Designing a minibinder against a Persicobacter recombinase

The most distinctive residue of this site is the tryptophan that ends the target chain, part of a Trp-Asp-Trp tail. The target is a recombinase from Persicobacter, possibly just one domain of it, and the binder is a 65-residue helical minibinder. All structures and binding effects here, however plausible, are computed rather than measured.

Target sequence: MDEYEQWEAEVKKLQEENEGVLKGFQDYLERSGLSEKTIRVHVGNIEFFGNDYLTREDPTSLADGWSMIDEFLGYYFVRKCMWSSPATTRQYITSFKKFYAYYYEVGGISKETLEKVKFELKEGKEDWIDAHGELDELLGWDW

Starting binder: SQEEKKEILRPFFGSLKEPRKQAAASLRSLLKAAGFSEEETNQKVAAFKQAIRNMQKRILDDVLD

Backbone model:
Amino acid sequence: MDEYEQWEAEVKKLQEENEGVLKGFQDYLERSGLSEKTIRVHVGNIEFFGNDYLTREDPTSLADGWSMIDEFLGYYFVRKCMWSSPATTRQYITSFKKFYAYYYEVGGISKETLEKVKFELKEGKEDWIDAHGELDELLGWDW
Amino acid sequence: SQEEKKEILRPFFGSLKEPRKQAAASLRSLLKAAGFSEEETNQKVAAFKQAIRNMQKRILDDVLD
């Protein structure tokens, strides 16, 4: 198996592992009493982050990938995702809060990691939101 | 530097403001004349605007990255 085929196999294996993690997250949200529509938003947000963003180069688990949230929301999401906006960024922040609280409860991350995630989400929020307006200004986006 | 590249691109993106507004207005008029509802027209014009935005983002990424 050549390097590209090995990489593809690693991506596929990680995405299969993520399917189980996401199923558990979905069940967690259902027990919390959220609407089906809201659950789809949060699960879909974490699915895209874990399966699309964290596998675009070296495959990275959701447990390790928390440290890439700043690069994701502050750069990749703004620049590379066609549907991105301040509103969907705020939805992502909520999705990350809920997911990593769940993941801590089931032993996927440490308490220390959970606190670092919470801090990163709080401290990064303003800059991630402002990045959309900065892009709009550069593109001359005045509709 | 990235800042220098952004400053080169800024006049180019600025030059697209009026053409894309004119194109969107023309598309809206065409869709109404073709009998699309207000809701359908709004959705199609929004999709057209999004496509232009994504193309501009792609140009920016190609130059900066």
């Amino acid at each position: 198996m050549d390097e590209y085929e090995q990489w593809e196999a690693e991506v596929k294996k990680l995405q299969e592992e993520n399917e189980g993690v996401l199923k558990g997250f979905q069940d967690y949200l259902e027990r919390s009493g959220l609407s089906e529509k809201t659950i789809r938003v949060h699960v879909g947000n974490i699915e895209f982050f874990g399966n699309d963003y964290l596998t675009r180069e070296d495959p990275t688990s959701l447990a390790d990938g928390w440290s890439m949230i700043d690069e994701f929301l502050g750069y990749y999401f703004v620049r590379k995702c066609m549907w991105s906006s301040p509103a969907t960024t705020r939805q992502y922040i909520t999705s990350f809060k809920k997911f990593y609280a769940y993941y801590y409860e089931v032993g996927g991350i440490s308490k220390e990691t959970l606190e670092k995630v919470k801090f990163e989400l709080k401290e990064g929020k303003e800059d991630w939101i402002d990045a959309h307006g900065e892009l709009d200004e550069l593109l001359g986006w005045d509709w | 530097s990235q800042e220098e590249k952004k400053e080169i691109l800024r006049p180019f993106f600025g030059s697209l403001k009026e053409p894309r507004k004119q194109a969107a207005a023309s598309l809206r008029s065409l869709l109404k004349a073709a009998g699309f509802s207000e809701e359908e027209t709004n959705q199609k014009v929004a999709a057209f605007k999004q496509a232009i935005r994504n193309m501009q983002k792609r140009i920016l990424d190609d130059v900066l990255d």

The site includes the target's tail (G140, W141, D142, W143), the helix end just before it (L135 to L139), and a stretch from Y75 to S84 containing the basic pair R79 and K80. The binder's first helix meets L138 and the tail, while its second runs from the tail to the basic pair. Swaps are always in the binder, and each trial builds on the running best, initially the starting design.

1. The swaps are A24K and L60F. Binder A24 rests against target W143, and L60 against R79 and L138. The variant is predicted to bind less strongly, so both are dropped. K24 still touches W143, binder F48, K49 and I52 make new contacts with that residue, and F60 adds target L135. These extra contacts don't explain the loss, though a phenyl ring may be too bulky at position 60.

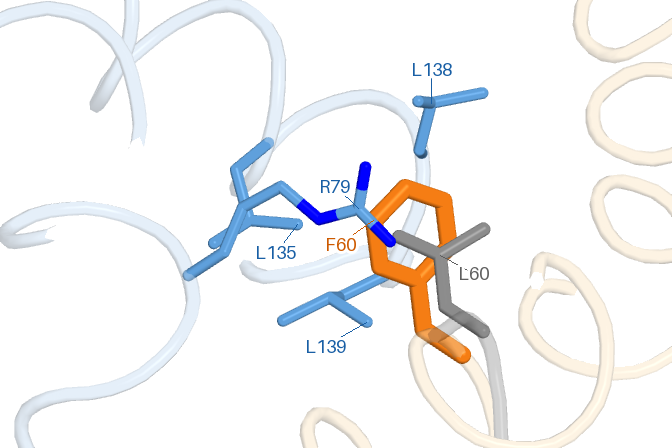
L60F beside target R79, L135, L138 and L139, with the old side chain in gray, the new one in orange and target residues in blue. In every panel, a dashed line is a polar contact in that particular model; the description keeps to bonds found in a majority of the models.

2. The swaps are N54D and K57A. Binder N54 touches target M82, while K57 hydrogen-bonds to the backbone of V78 and C81 and lies along R79 and L135. Predicted binding is worse than that of the running best, which stays. D54 keeps M82, but A57 only grazes L139, binder K21 loses its salt bridge to D142, and binder D61 loses its packing against K80. The likely cost is the lysine, since a methyl group cannot reach or hydrogen-bond to those backbone carbonyls.

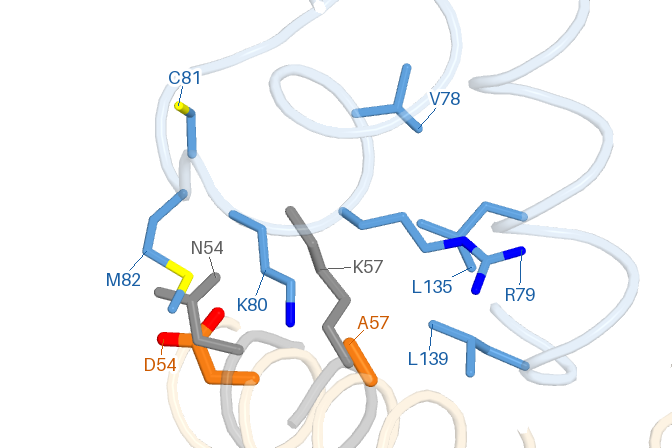
K57A and N54D with target V78 to M82, L135 and L139.

3. The swaps are K21Y and Q56L. Binder K21 forms a salt bridge with target D142 and leans on W143, and Q56 hydrogen-bonds to the L139 backbone. The model says the pair greatly weakens the interface, and it is discarded. The binder no longer has a reliable placement. Tyrosine lacks the charge and leucine the amide, so either lost polar contact could be responsible.

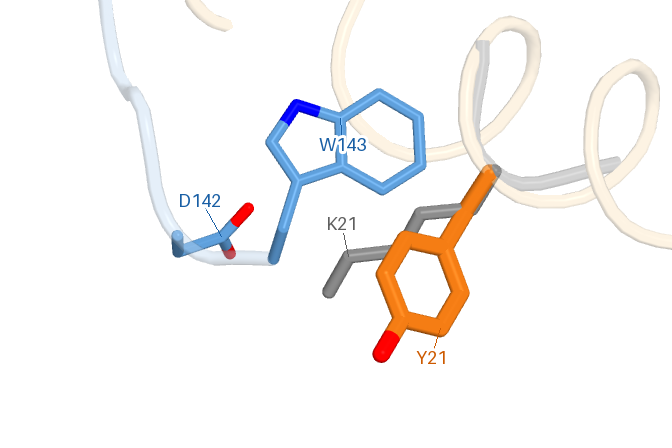
K21Y laid onto the earlier design's pose, with target D142 and W143.

4. The swaps are R53L and D65N. Binder R53 pairs with target D136 and lies over L139 and W141, while D65 hydrogen-bonds to Y75 and pairs with K80. This variant is expected to bind far less strongly and is set aside. No trustworthy complex emerges. Leucine offers D136 no polar partner and asparagine cannot form a salt bridge with K80, either of which may explain it.

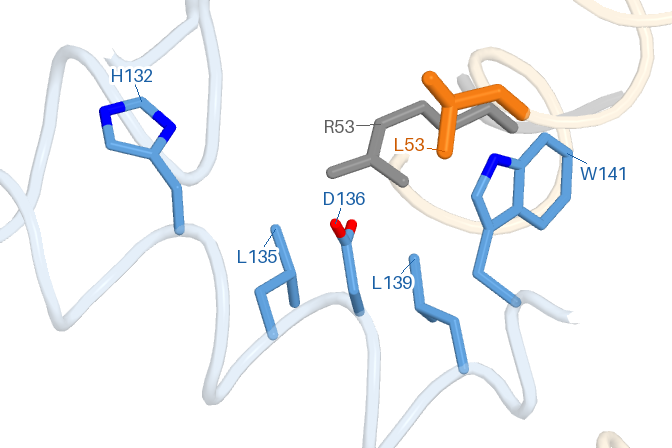
R53L among target H132, L135, D136, L139 and W141.

5. The swaps are K21R and L64Q. Binder K21 contacts target D142 and W143, and L64 just brushes R79. Computed binding is much worse than that of the running best, so neither is kept. The docking becomes uncertain, and the old contacts don't say why, since arginine retains the charge. Position 21 may need lysine's shape, or leucine 64 may support the helix end.

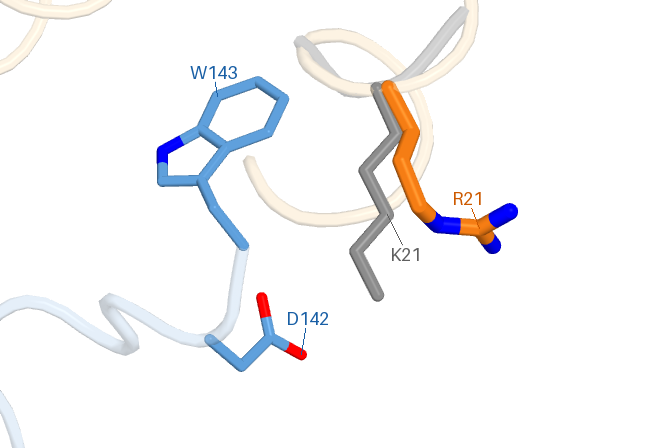
K21R laid onto the earlier design's pose, with target D142 and W143.

6. The swaps are K21W and D65L. Binder K21 pairs with target D142 and touches W143, and D65 engages Y75 and K80. The model says this sharply weakens the interface, leaving the running best in place. It finds no convincing arrangement of the chains. Hydrophobic groups replace charges at opposite ends of the site, and presumably cannot make up for the salt bridges.

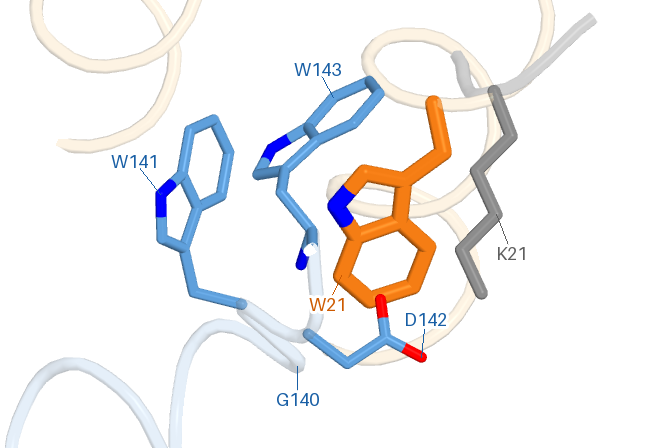
K21W beside target G140, W141, D142 and W143.

7. The swaps are T41I and R53H. Binder T41 has no lasting target contact, while R53 pairs with D136 and covers L139 and W141. The variant is predicted to bind more strongly and becomes the running best. I41 stays off the interface. H53 hydrogen-bonds to D136 and keeps both hydrophobic neighbors, binder K57 gains M82 and a hydrogen bond to S84, and L64 settles against R79. A compact polar ring may suit this spot by serving both the aspartate and the tryptophan, though I41 could contribute through helix stability.

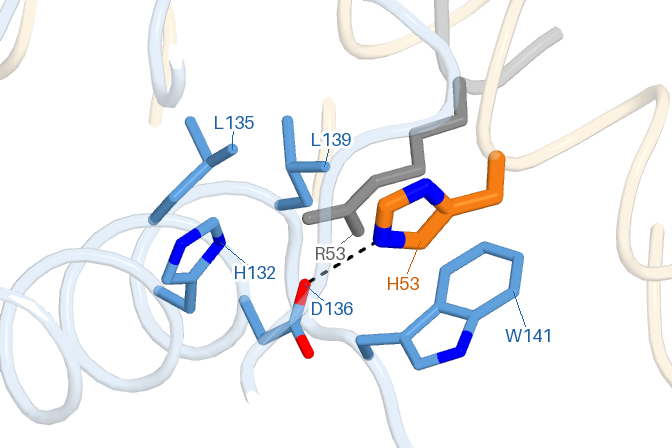
R53H among target H132, L135, D136, L139 and W141.

8. The swaps are K6E and R20K. Binder K6 touches target L138, while R20 hydrogen-bonds to the backbone of L139, G140 and D142 and lies against W141 and W143. Predicted binding falls far below that of the running best, and the pair is dropped. The binder's position is left unresolved. Lysine probably cannot reproduce the spread of hydrogen bonds from arginine's flat guanidinium, and E6 also brings negative charge toward an acidic region.

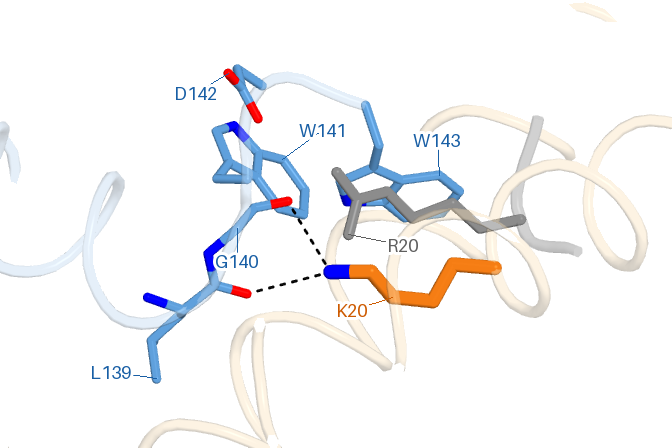
R20K with target L139, G140, W141, D142 and W143.

9. The swaps are K6R and K17E. Binder K6 sits against target L138, and K17 touches G140 and forms a salt bridge with D142. The model says these weaken the interface severely, so the running best stands. There is no dependable binding mode. The charge reversal is the natural suspect, as E17 would repel D142, but K6R is not tested alone.

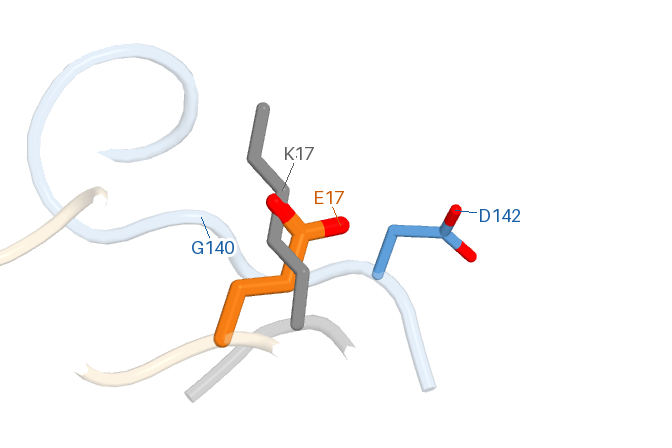
K17E beside target G140 and D142.

10. The swaps are F13W and D61Q. Binder F13 rests on target L139, and D61 forms salt bridges with R79 and K80. The variant is expected to bind much less strongly and is not carried forward. The model cannot place it with confidence. Glutamine gives up the charge that complements the basic pair, and tryptophan may be too large beside L139.

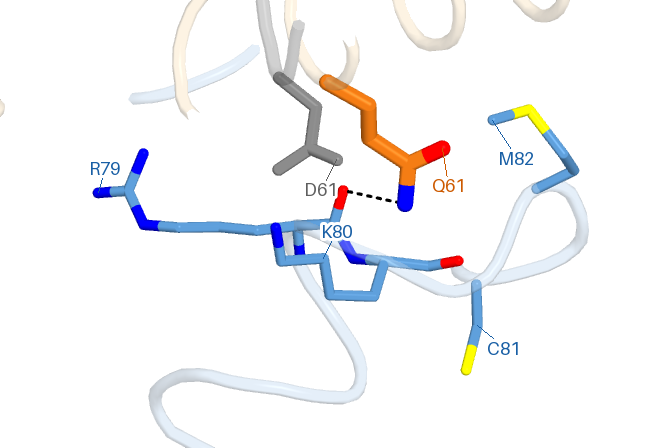
D61Q with target R79, K80, C81 and M82.

11. The swaps are I52L and N54G. Binder I52 contacts target W141, and N54 now only skims M82. Predicted binding is better than that of the running best, so both join T41I and R53H. L52 reaches W143 as well as W141, G54 remains marginal, binder R20 gains a salt bridge to D142, and H53 lets go of L139. Leucine branches farther from the backbone than isoleucine, which may help it fit both tryptophans, although the glycine could share the credit.

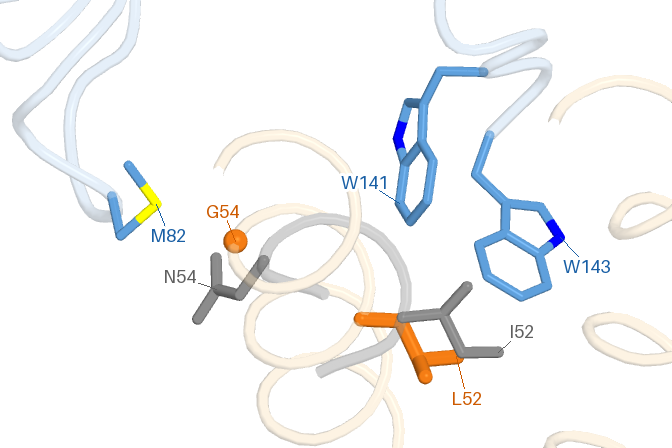
I52L and N54G with target M82, W141 and W143.

12. The swaps are K49M and R58K. Binder K49 lies against target W143, and R58 grazes M82. The model says the interface stays about as strong, and the running best is unchanged. M49 shifts to W141, K58 stays peripheral, and binder H53 picks up W143. Meanwhile K17 loses G140, and R20 loses W143 and its D142 salt bridge. Gains and losses seem to cancel, suggesting that position 49 can manage without its charge.

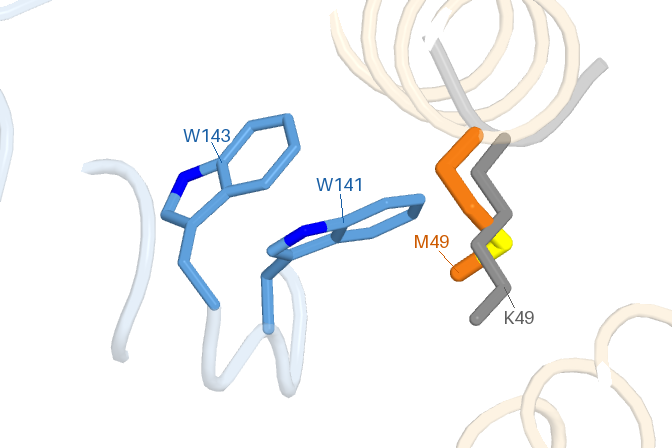
K49M beside target W141 and W143.

13. The swaps are F13R and R20K. Binder F13 covers target L139, while R20 hydrogen-bonds to the G140 backbone, pairs with D142 and touches both tryptophans. This variant is predicted to bind far less strongly and is discarded. No clear docking geometry remains. R20K recurs from trial 8 with the same result, which casts suspicion on it, but putting a charge against L139 could also be costly.

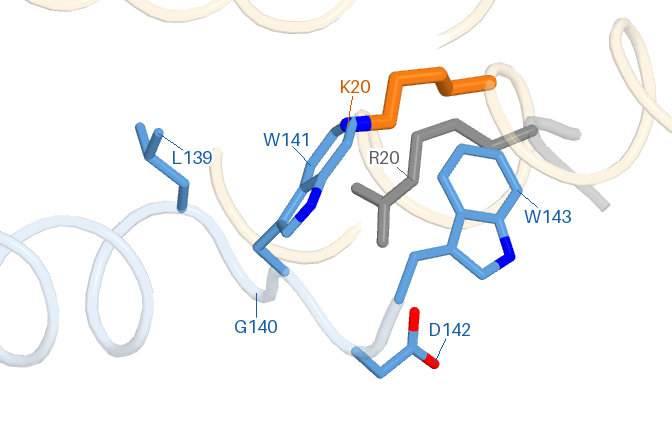
R20K laid onto the earlier design's pose, with target L139 to W143.

14. The swaps are R58K and L64E. Binder R58 is in faint contact with target M82, and L64 rests against R79. Modelled binding is worse than that of the running best, which is retained. K58 drifts off the target. E64 forms a salt bridge with R79, but binder D61 loses its own, L60 trades L139 for R79, and H53 and K57 regain L139 and R79 respectively. Since R58K seemed tolerated in trial 12, E64 is the likelier cause, perhaps competing with D61 instead of adding to it.

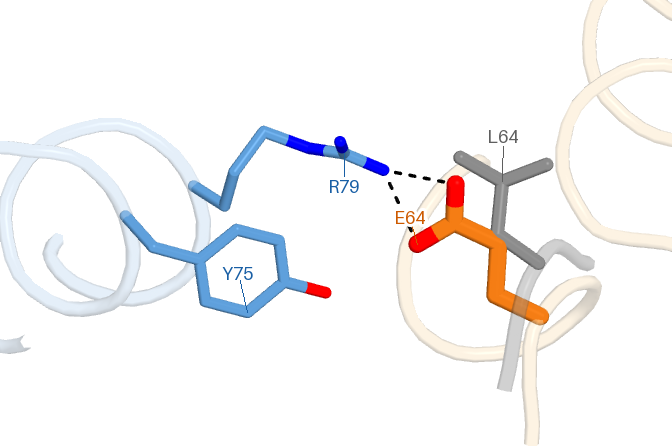
L64E with target Y75 and R79.

15. The swaps are F13I and D61N. Binder F13 contacts target L139, and D61 pairs with R79 and K80. The model says the interface is greatly weakened, so neither swap survives. The predicted placement is unreliable. Asparagine keeps aspartate's size without its charge, which with trial 10 hints that the charge matters. Both trials also replace F13, however, so the effects cannot be separated.

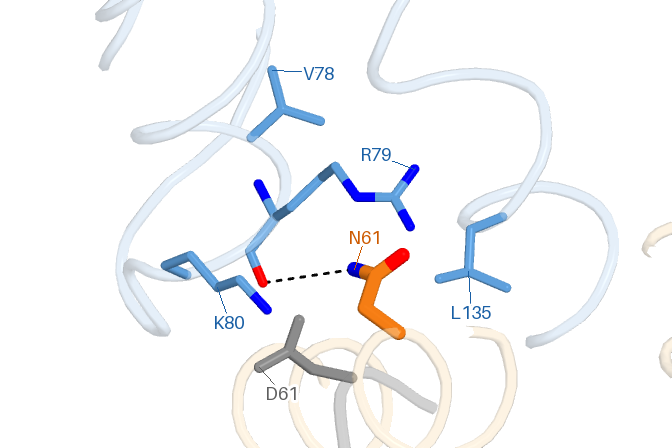
D61N with target V78, R79, K80 and L135.

16. The swaps are K32E and L60A. Binder K32 makes no persistent target contact, and L60 sits against L135, L138 and L139. The variant is expected to bind more strongly and becomes the running best. E32 stays clear of the target and A60 only brushes L139, while binder L9 now meets L138 and D61 lies against R79. A small residue may let its neighbors settle closer, consistent with the L60F result, though an indirect effect of E32 is possible.

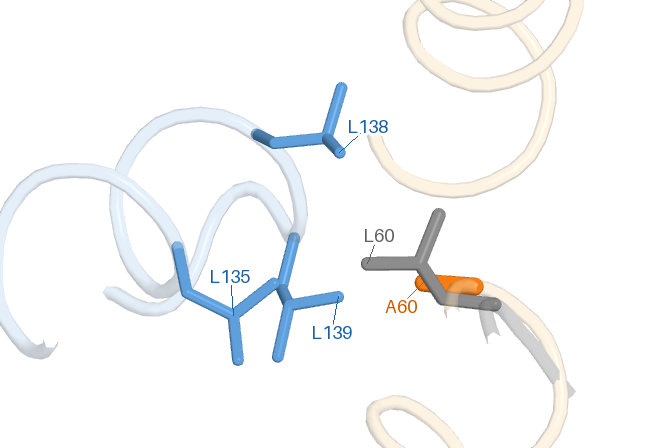
L60A beside target L135, L138 and L139.

The best design overall carries K32E, T41I, I52L, R53H, N54G and L60A. It is predicted to bind far better than the start, with a confidently modelled interface.

Final binder: SQEEKKEILRPFFGSLKEPRKQAAASLRSLLEAAGFSEEEINQKVAAFKQALHGMQKRIADDVLD

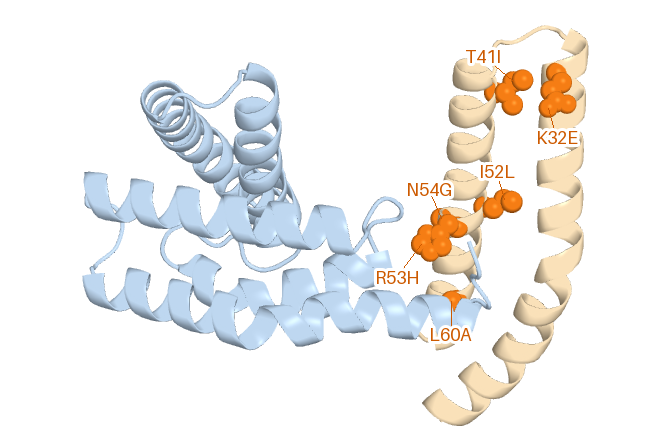
The final complex, with the target in pale blue, the binder in pale orange and side chains that differ from the start as orange spheres.

So what does this target want? Because the swaps come in pairs, every single-position preference is an inference. At the target's tail, the predictions favor arginine at binder position 20 to hydrogen-bond with the backbone and lie against both tryptophans, plus lysines at 17 and 21 near G140 and D142. Leucine at 52 suits W141 and W143, and histidine at 53 links D136 with W141. Along the adjoining helix, they favor keeping F13 on target L139 and Q56 at its backbone, with K6, L9 and R10 around L138.

Across the site, they favor a long hydrogen-bond donor, K57, for the V78 and C81 backbone, and aspartates at 61 and 65 for target R79 and K80, with leucine at 64 and a small side chain at 60. Binder positions 49, 54 and 58 look more forgiving. The predictions argue against neutralizing or reversing the charges at 17, 21, 61 and 65, treating lysine and arginine as interchangeable at 20 or 21, adding bulk at 60, and placing another acid at 64 to compete for R79.